Side-chain changes in a minibinder designed against PaREP6

The target was PaREP6, a protein from the archaeon Pyrobaculum, and the sequence used may represent a single domain of it. Its site lay on helices and mixed hydrophobic side chains with arginines and glutamates. The binder was a helical miniprotein of 63 residues. All structures and outcomes described here were predicted by computation, and no affinity was measured.

Target sequence: MAEETKLIRRRAFQYVEIEEILAREAEAREMRRREANWDFINSLPPRLRAALVYYIETGDLYVASRIAGMKMEEFNELRIRANIPHVN

Starting binder sequence: PSREEIIKMLTLRYIAKVHGANTRENLLAEYEGDDEELAKVLRELIREHKEEGREIARQLAAV

Structure prediction before any mutation:
């Protein structure tokens, strides 16, 4: 009885923990979308615009920098200029 | 780390890759035909993503 109850609670916590992590990721994505300066982003060449959109959607600085063809440090400065918060 | 913790970590990594994969595909569809250099980069990243997903699946099967 006590052991079975512990296992059931552990499974419930693991499920809730995964859903909470996914919810926080979705919240972070929405914050990036909402706070981004879209006038600035839309004024950029297509490759840089695509890289910033990818970052907004995923929070993945490394892959976004590869899309932009930049070093991560340089892309991070572009992110700041676009007013995209670094929330993951 | 416990087997359960490894499974959880791999599962979360796999789920996170789904949105990244969809985003790469949507960007490729948007720029394919208009910016071939960007399209080449996106195709390479899509290929890498598929291989990473296969690796995660192999690790999950081995746990």
């Amino acid at each position: 009885m006590a052991e079975e109850t512990k296992l059931i609670r552990r499974r419930a916590f693991q499920y809730v923990e995964i859903e909470e992590i996914l919810a926080r990721e979705a919240e972070a994505r929405e914050m990036r979308r909402r706070e981004a300066n879209w006038d600035f982003i839309n004024s950029l060449p297509p490759r840089l615009r695509a890289a910033l959109v990818y970052y907004i959607e995923t929070g993945d600085l490394y892959v976004a920098s590869r899309i932009a063809g930049m070093k991560m440090e340089e892309f991070n400065e572009l992110r700041i200029r676009a007013n995209i918060p670094h929330v993951n | 780390p416990s087997r359960e913790e490894i499974i959880k970590m791999l599962t979360l990594r796999y789920i996170a890759k789904v949105h990244g994969a969809n985003t790469r595909e949507n960007l490729l569809a948007e720029y394919e035909g208009d910016d071939e250099e960007l399209a080449k980069v996106l195709r390479e990243l899509i290929r890498e993503h598929k291989e990473e997903g296969r690796e995660i699946a192999r690790q999950l099967a081995a746990v």

In the starting model, the binder's first helix ran from target Glu17, Ile18, Ile21 and Leu22, past Arg29 and Glu57, to Tyr54, Ala50 and Pro46. Its second helix met target Arg47, Ala50, Val63, Arg66 and Ile67. Each variant was made from the best design so far, called the template, and compared with it.

The first variant had tyrosine in place of His19, which lay against target Arg29 and Glu57 and hydrogen-bonded to both. It was predicted to be a worse binder. Tyrosine kept both bonds and reached target Thr58, but among other shifts, binder Leu45 left target Val63 and binder Arg3 approached the like-charged target Arg11. The larger ring may have displaced the binder.

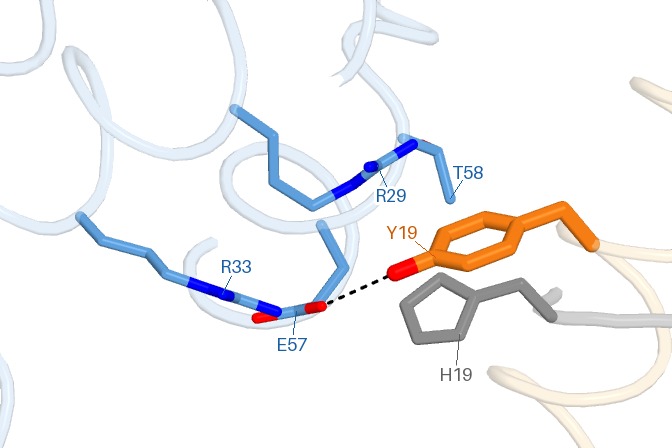
Tyrosine (orange) in place of His19 (gray), with target Arg29, Arg33, Glu57 and Thr58 in blue. In every panel, a dashed line is a polar contact in that particular model; the description keeps to bonds found in a majority of the models.

The next carried alanine in place of Val18 in the first helix and glutamate in place of Asp34 in the loop, where neither original residue had steady target contact. Judged against the template, its predicted hold was firmer, and both mutations were carried forward. The new residues also lacked steady contacts, and binder Leu45 lost target Arg66, so the contacts did not explain the gain.

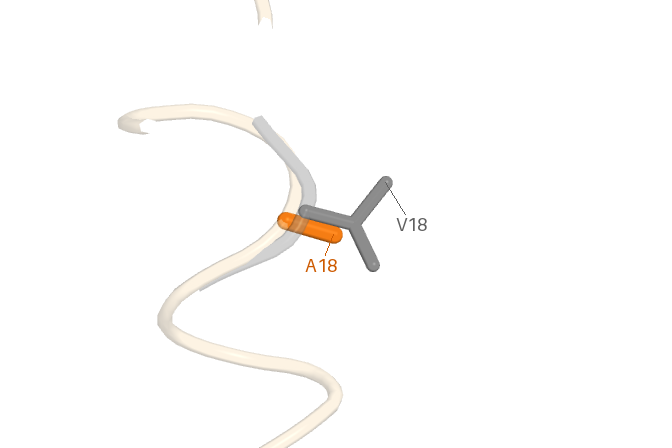
Alanine in place of Val18, with no target residue near enough to be drawn.

Isoleucine in place of Leu12, which touched target Ile21, was then paired with phenylalanine in place of Ala16, which had no steady partner. Modelled binding came out weaker than the template's. Isoleucine met target Ile18 and Leu22, and phenylalanine met Leu22 and Glu25, while binder Lys8 lost its salt bridge to target Glu17. Either mutation could have altered how the first helix sat.

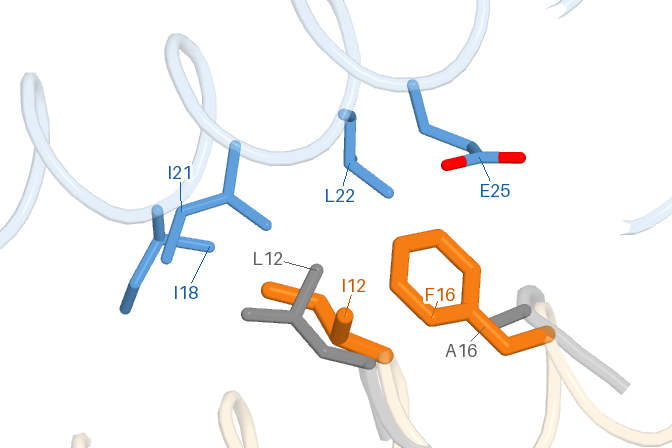
Isoleucine in place of Leu12 and phenylalanine in place of Ala16 near target Ile18, Ile21, Leu22 and Glu25, with the old binder superimposed on the new pose.

Tyrosine in place of His19, still bonded to target Arg29 and Glu57, was tried again on the current template. The target was predicted to be bound far worse. This time tyrosine merely rested against Arg29, with neither hydrogen bond. Both results suggested that this polar spot suited the smaller histidine ring.

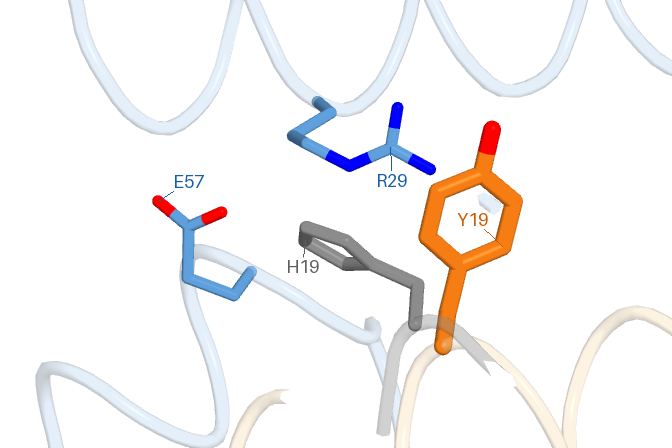
Tyrosine in place of His19, beside target Arg29 and Glu57.

In the second helix, phenylalanine was put in place of His49, which had no persistent target contact. This pushed predicted binding sharply downward. The binder could no longer be placed reliably, so there were no contacts to explain the loss, although added bulk or lost polarity may have contributed.

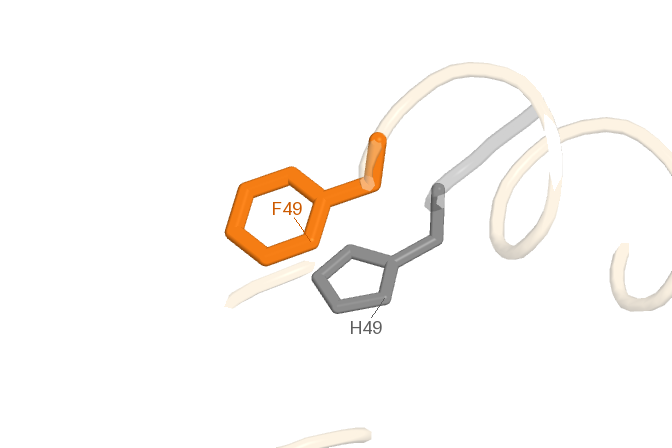
Phenylalanine in place of His49, superimposed on the earlier pose, with no target residue near enough to be drawn.

Another variant combined phenylalanine in place of Leu12, a neighbour of target Ile21, with glycine in place of Asp35, a loop residue that grazed target Pro46 and Arg47. It was expected to be a far worse binder. Again no dependable arrangement emerged. The ring may have crowded the interface, or glycine may have loosened the loop, but these effects could not be separated.

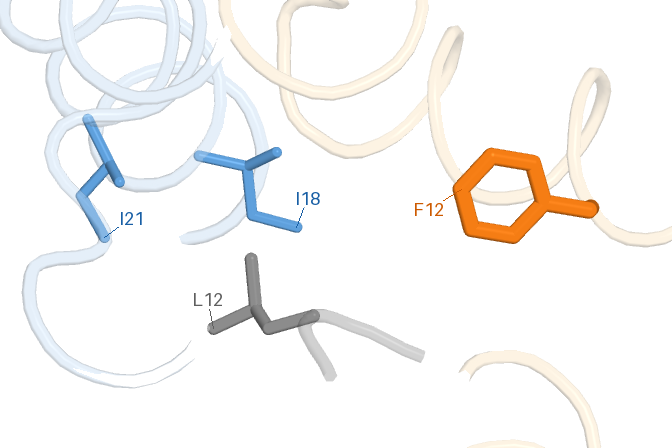
Phenylalanine in place of Leu12, superimposed on the earlier pose beside target Ile18 and Ile21.

Leucine was next put in place of Arg24, a first-helix residue that leaned on target Tyr54 and hydrogen-bonded to it. The predicted hold was far firmer, and this variant became the template. Leucine touched both Tyr54 and Ile67 of the target, and binder His49 now formed a hydrogen bond to Tyr54. Binder Leu12 gained target Leu22 and binder Leu38 gained target Pro46, although binder His19 lost some contact with target Glu57. A compact hydrocarbon probably suited this largely nonpolar patch better than a long, charged side chain, which is costly to shield from water.

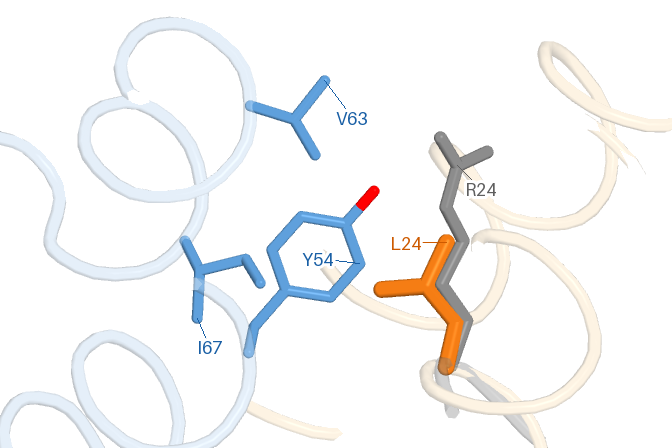
Leucine in place of Arg24, beside target Tyr54, Val63 and Ile67.

Valine in place of Lys8 came together with asparagine in place of Gly20. The lysine had formed a salt bridge with target Glu17 and touched Ile18, while the glycine skimmed target Tyr54 and Thr58. Computed binding came out about equal, and the template was kept. Valine met target Gln14 and Ile18, and asparagine settled against Tyr54 and Thr58. This new packing may have offset the loss of the salt bridge and of several other contacts, including binder His49's bond to Tyr54.

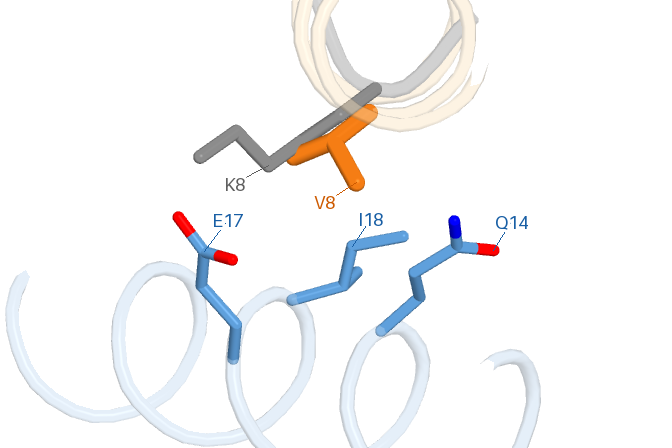
Valine in place of Lys8, beside target Gln14, Glu17 and Ile18.

Near the end of the first helix, phenylalanine was put in place of Tyr31, which covered target Pro46 and Ala50 and hydrogen-bonded to Arg49. The target was predicted to be bound about as well as by the template. Phenylalanine touched all three residues without that bond, suggesting that the hydroxyl added little.

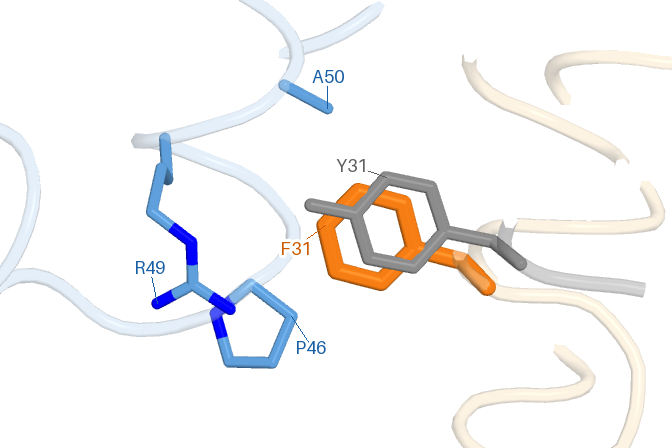
Phenylalanine in place of Tyr31, beside target Pro46, Arg49 and Ala50.

Valine in place of Ile15, which met target Leu22, was combined with glutamate in place of Leu27, which lay across target Ala50, Val53 and Tyr54. The pair left predicted binding essentially where it was. Valine retained Leu22, glutamate retained only Ala50, and binder Leu24 and Leu42 parted from target Ile67. A regained hydrogen bond between binder His19 and target Glu57 may have compensated.

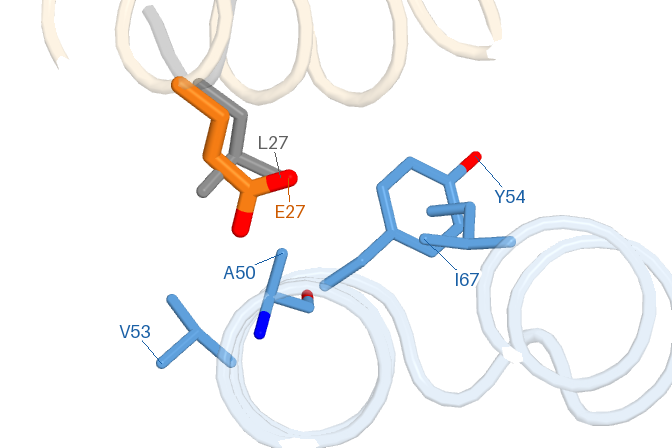
Glutamate in place of Leu27, with target Ala50, Val53, Tyr54 and Ile67.

Phenylalanine in place of Leu27 then altered the same contact with target Ala50, Val53 and Tyr54. The prediction was for a worse binder. The ring kept all three partners, but despite some gains elsewhere, binder His19 stopped resting on target Arg29, binder Tyr31 lost its bond to target Arg49, and binder Leu38 left target Pro46. Since glutamate had been tolerated in its pair, bulk seemed the likelier difficulty here than polarity.

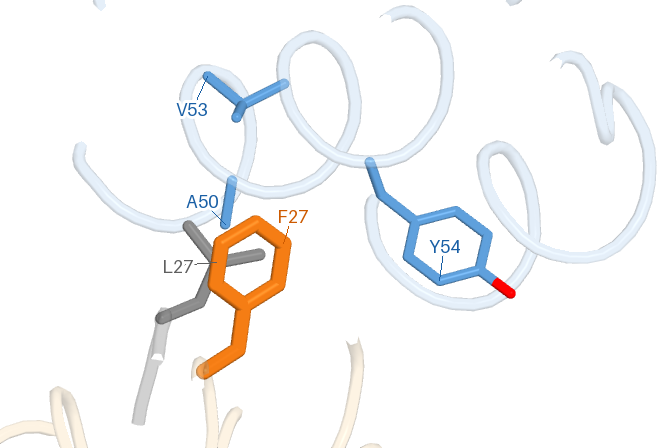
Phenylalanine in place of Leu27, beside target Ala50, Val53 and Tyr54.

Glutamate was put in place of Tyr31, the partner of target Pro46, Arg49 and Ala50. Against the template, the modelled hold was neither firmer nor looser. Glutamate only brushed Pro46, implying that even the aromatic ring was dispensable at this end of the site.

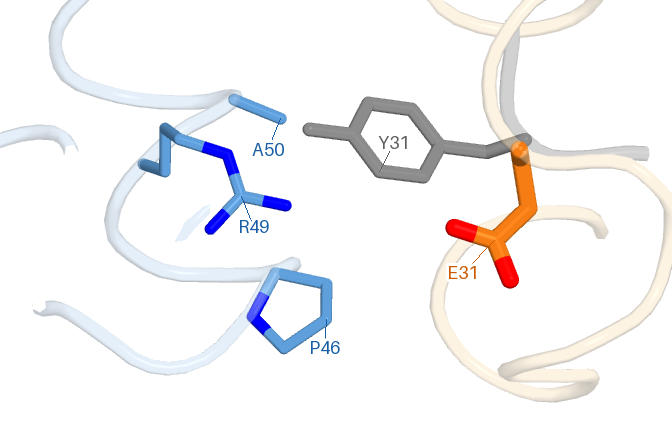
Glutamate in place of Tyr31, with target Pro46, Arg49 and Ala50.

In the second helix, glutamine was put in place of Glu48, which formed a salt bridge with target Arg66. Predicted binding came out about equal to the template's. Glutamine found no steady partner, so the bridge had probably contributed little, as is common for charge pairs exposed to water.

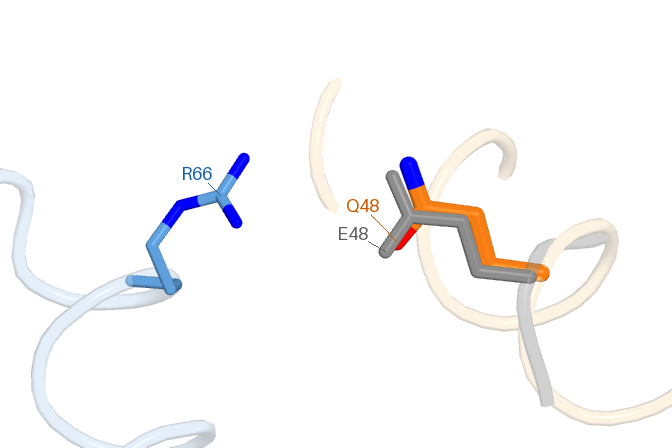
Glutamine in place of Glu48, with target Arg66.

Aspartate in place of Glu4 changed a residue that touched target Gln14 from the start of the first helix. The target was expected to be bound about as well as before. The shorter side chain kept the same charge and partner, which presumably explained the result.

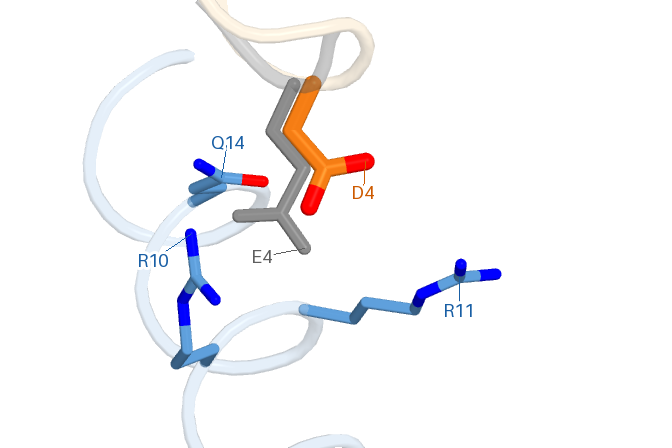
Aspartate in place of Glu4, with target Arg10, Arg11 and Gln14.

Aspartate in place of Lys8 reversed the charge of a residue paired with target Glu17 and lying against Ile18. This moved predicted binding in neither direction. Aspartate kept only Ile18, suggesting, as the valine variant had, that this salt bridge was not essential.

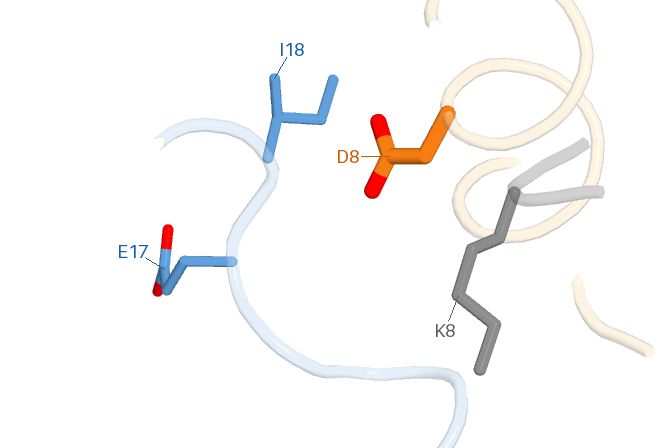
Aspartate in place of Lys8, beside target Glu17 and Ile18.

Phenylalanine was put in place of Leu24, which sat against target Tyr54 and Ile67. It was predicted to make a worse binder. The ring kept both partners and added target Val63, but binder His49 lost its bond to Tyr54, and binder His19 and Leu38 lost their packing against target Arg29 and Pro46, respectively. The patch appeared to favor a nonpolar side chain of limited size.

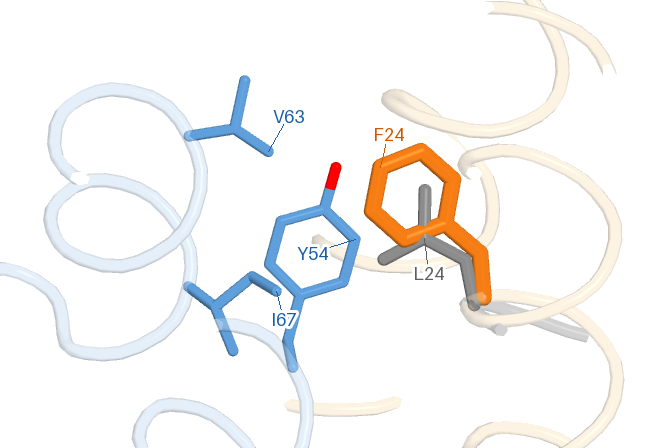
Phenylalanine in place of Leu24, beside target Tyr54, Val63 and Ile67.

The best design overall carried alanine in place of Val18, leucine in place of Arg24 and glutamate in place of Asp34. It was predicted to bind far better than the starting design, and its interface was modelled with confidence.

Final binder sequence: PSREEIIKMLTLRYIAKAHGANTLENLLAEYEGEDEELAKVLRELIREHKEEGREIARQLAAV

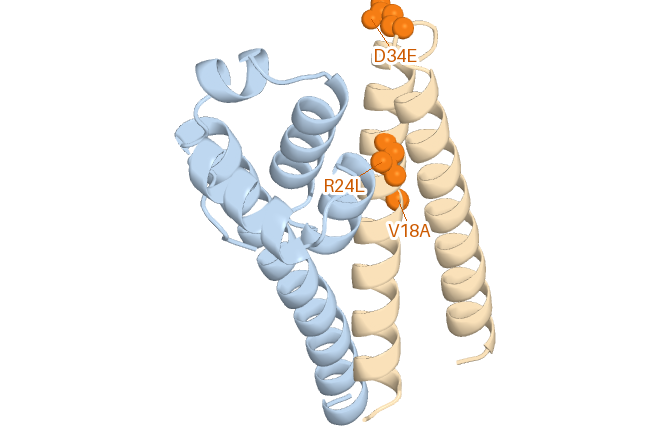
The final complex, with the target pale blue, the binder pale orange and the side chains that differ from the start as orange spheres.

Taken together, the predictions favored medium-sized aliphatic side chains over target Ala50, Val53, Tyr54, Val63 and Ile67. Binder Leu24 had the clearest support, with Leu27, Leu38, Leu42 and Leu45 completing that surface, although the last three were never varied. Binder Leu12 and Ile15 covered a second patch at target Ile21 and Leu22. Histidine was preferred to the larger rings tried at binder positions 19 and 49, where it hydrogen-bonded to target Arg29 and the Glu57 backbone from the former, and to target Tyr54 from the latter. Binder positions 4, 8, 31 and 48 tolerated change, and the salt bridges tested seemed to matter little. The predictions chiefly argued against added aromatic bulk: tyrosine at binder position 19, phenylalanine at 24, 27 or 49, and possibly phenylalanine at 12 or 16, which was tried only alongside other mutations.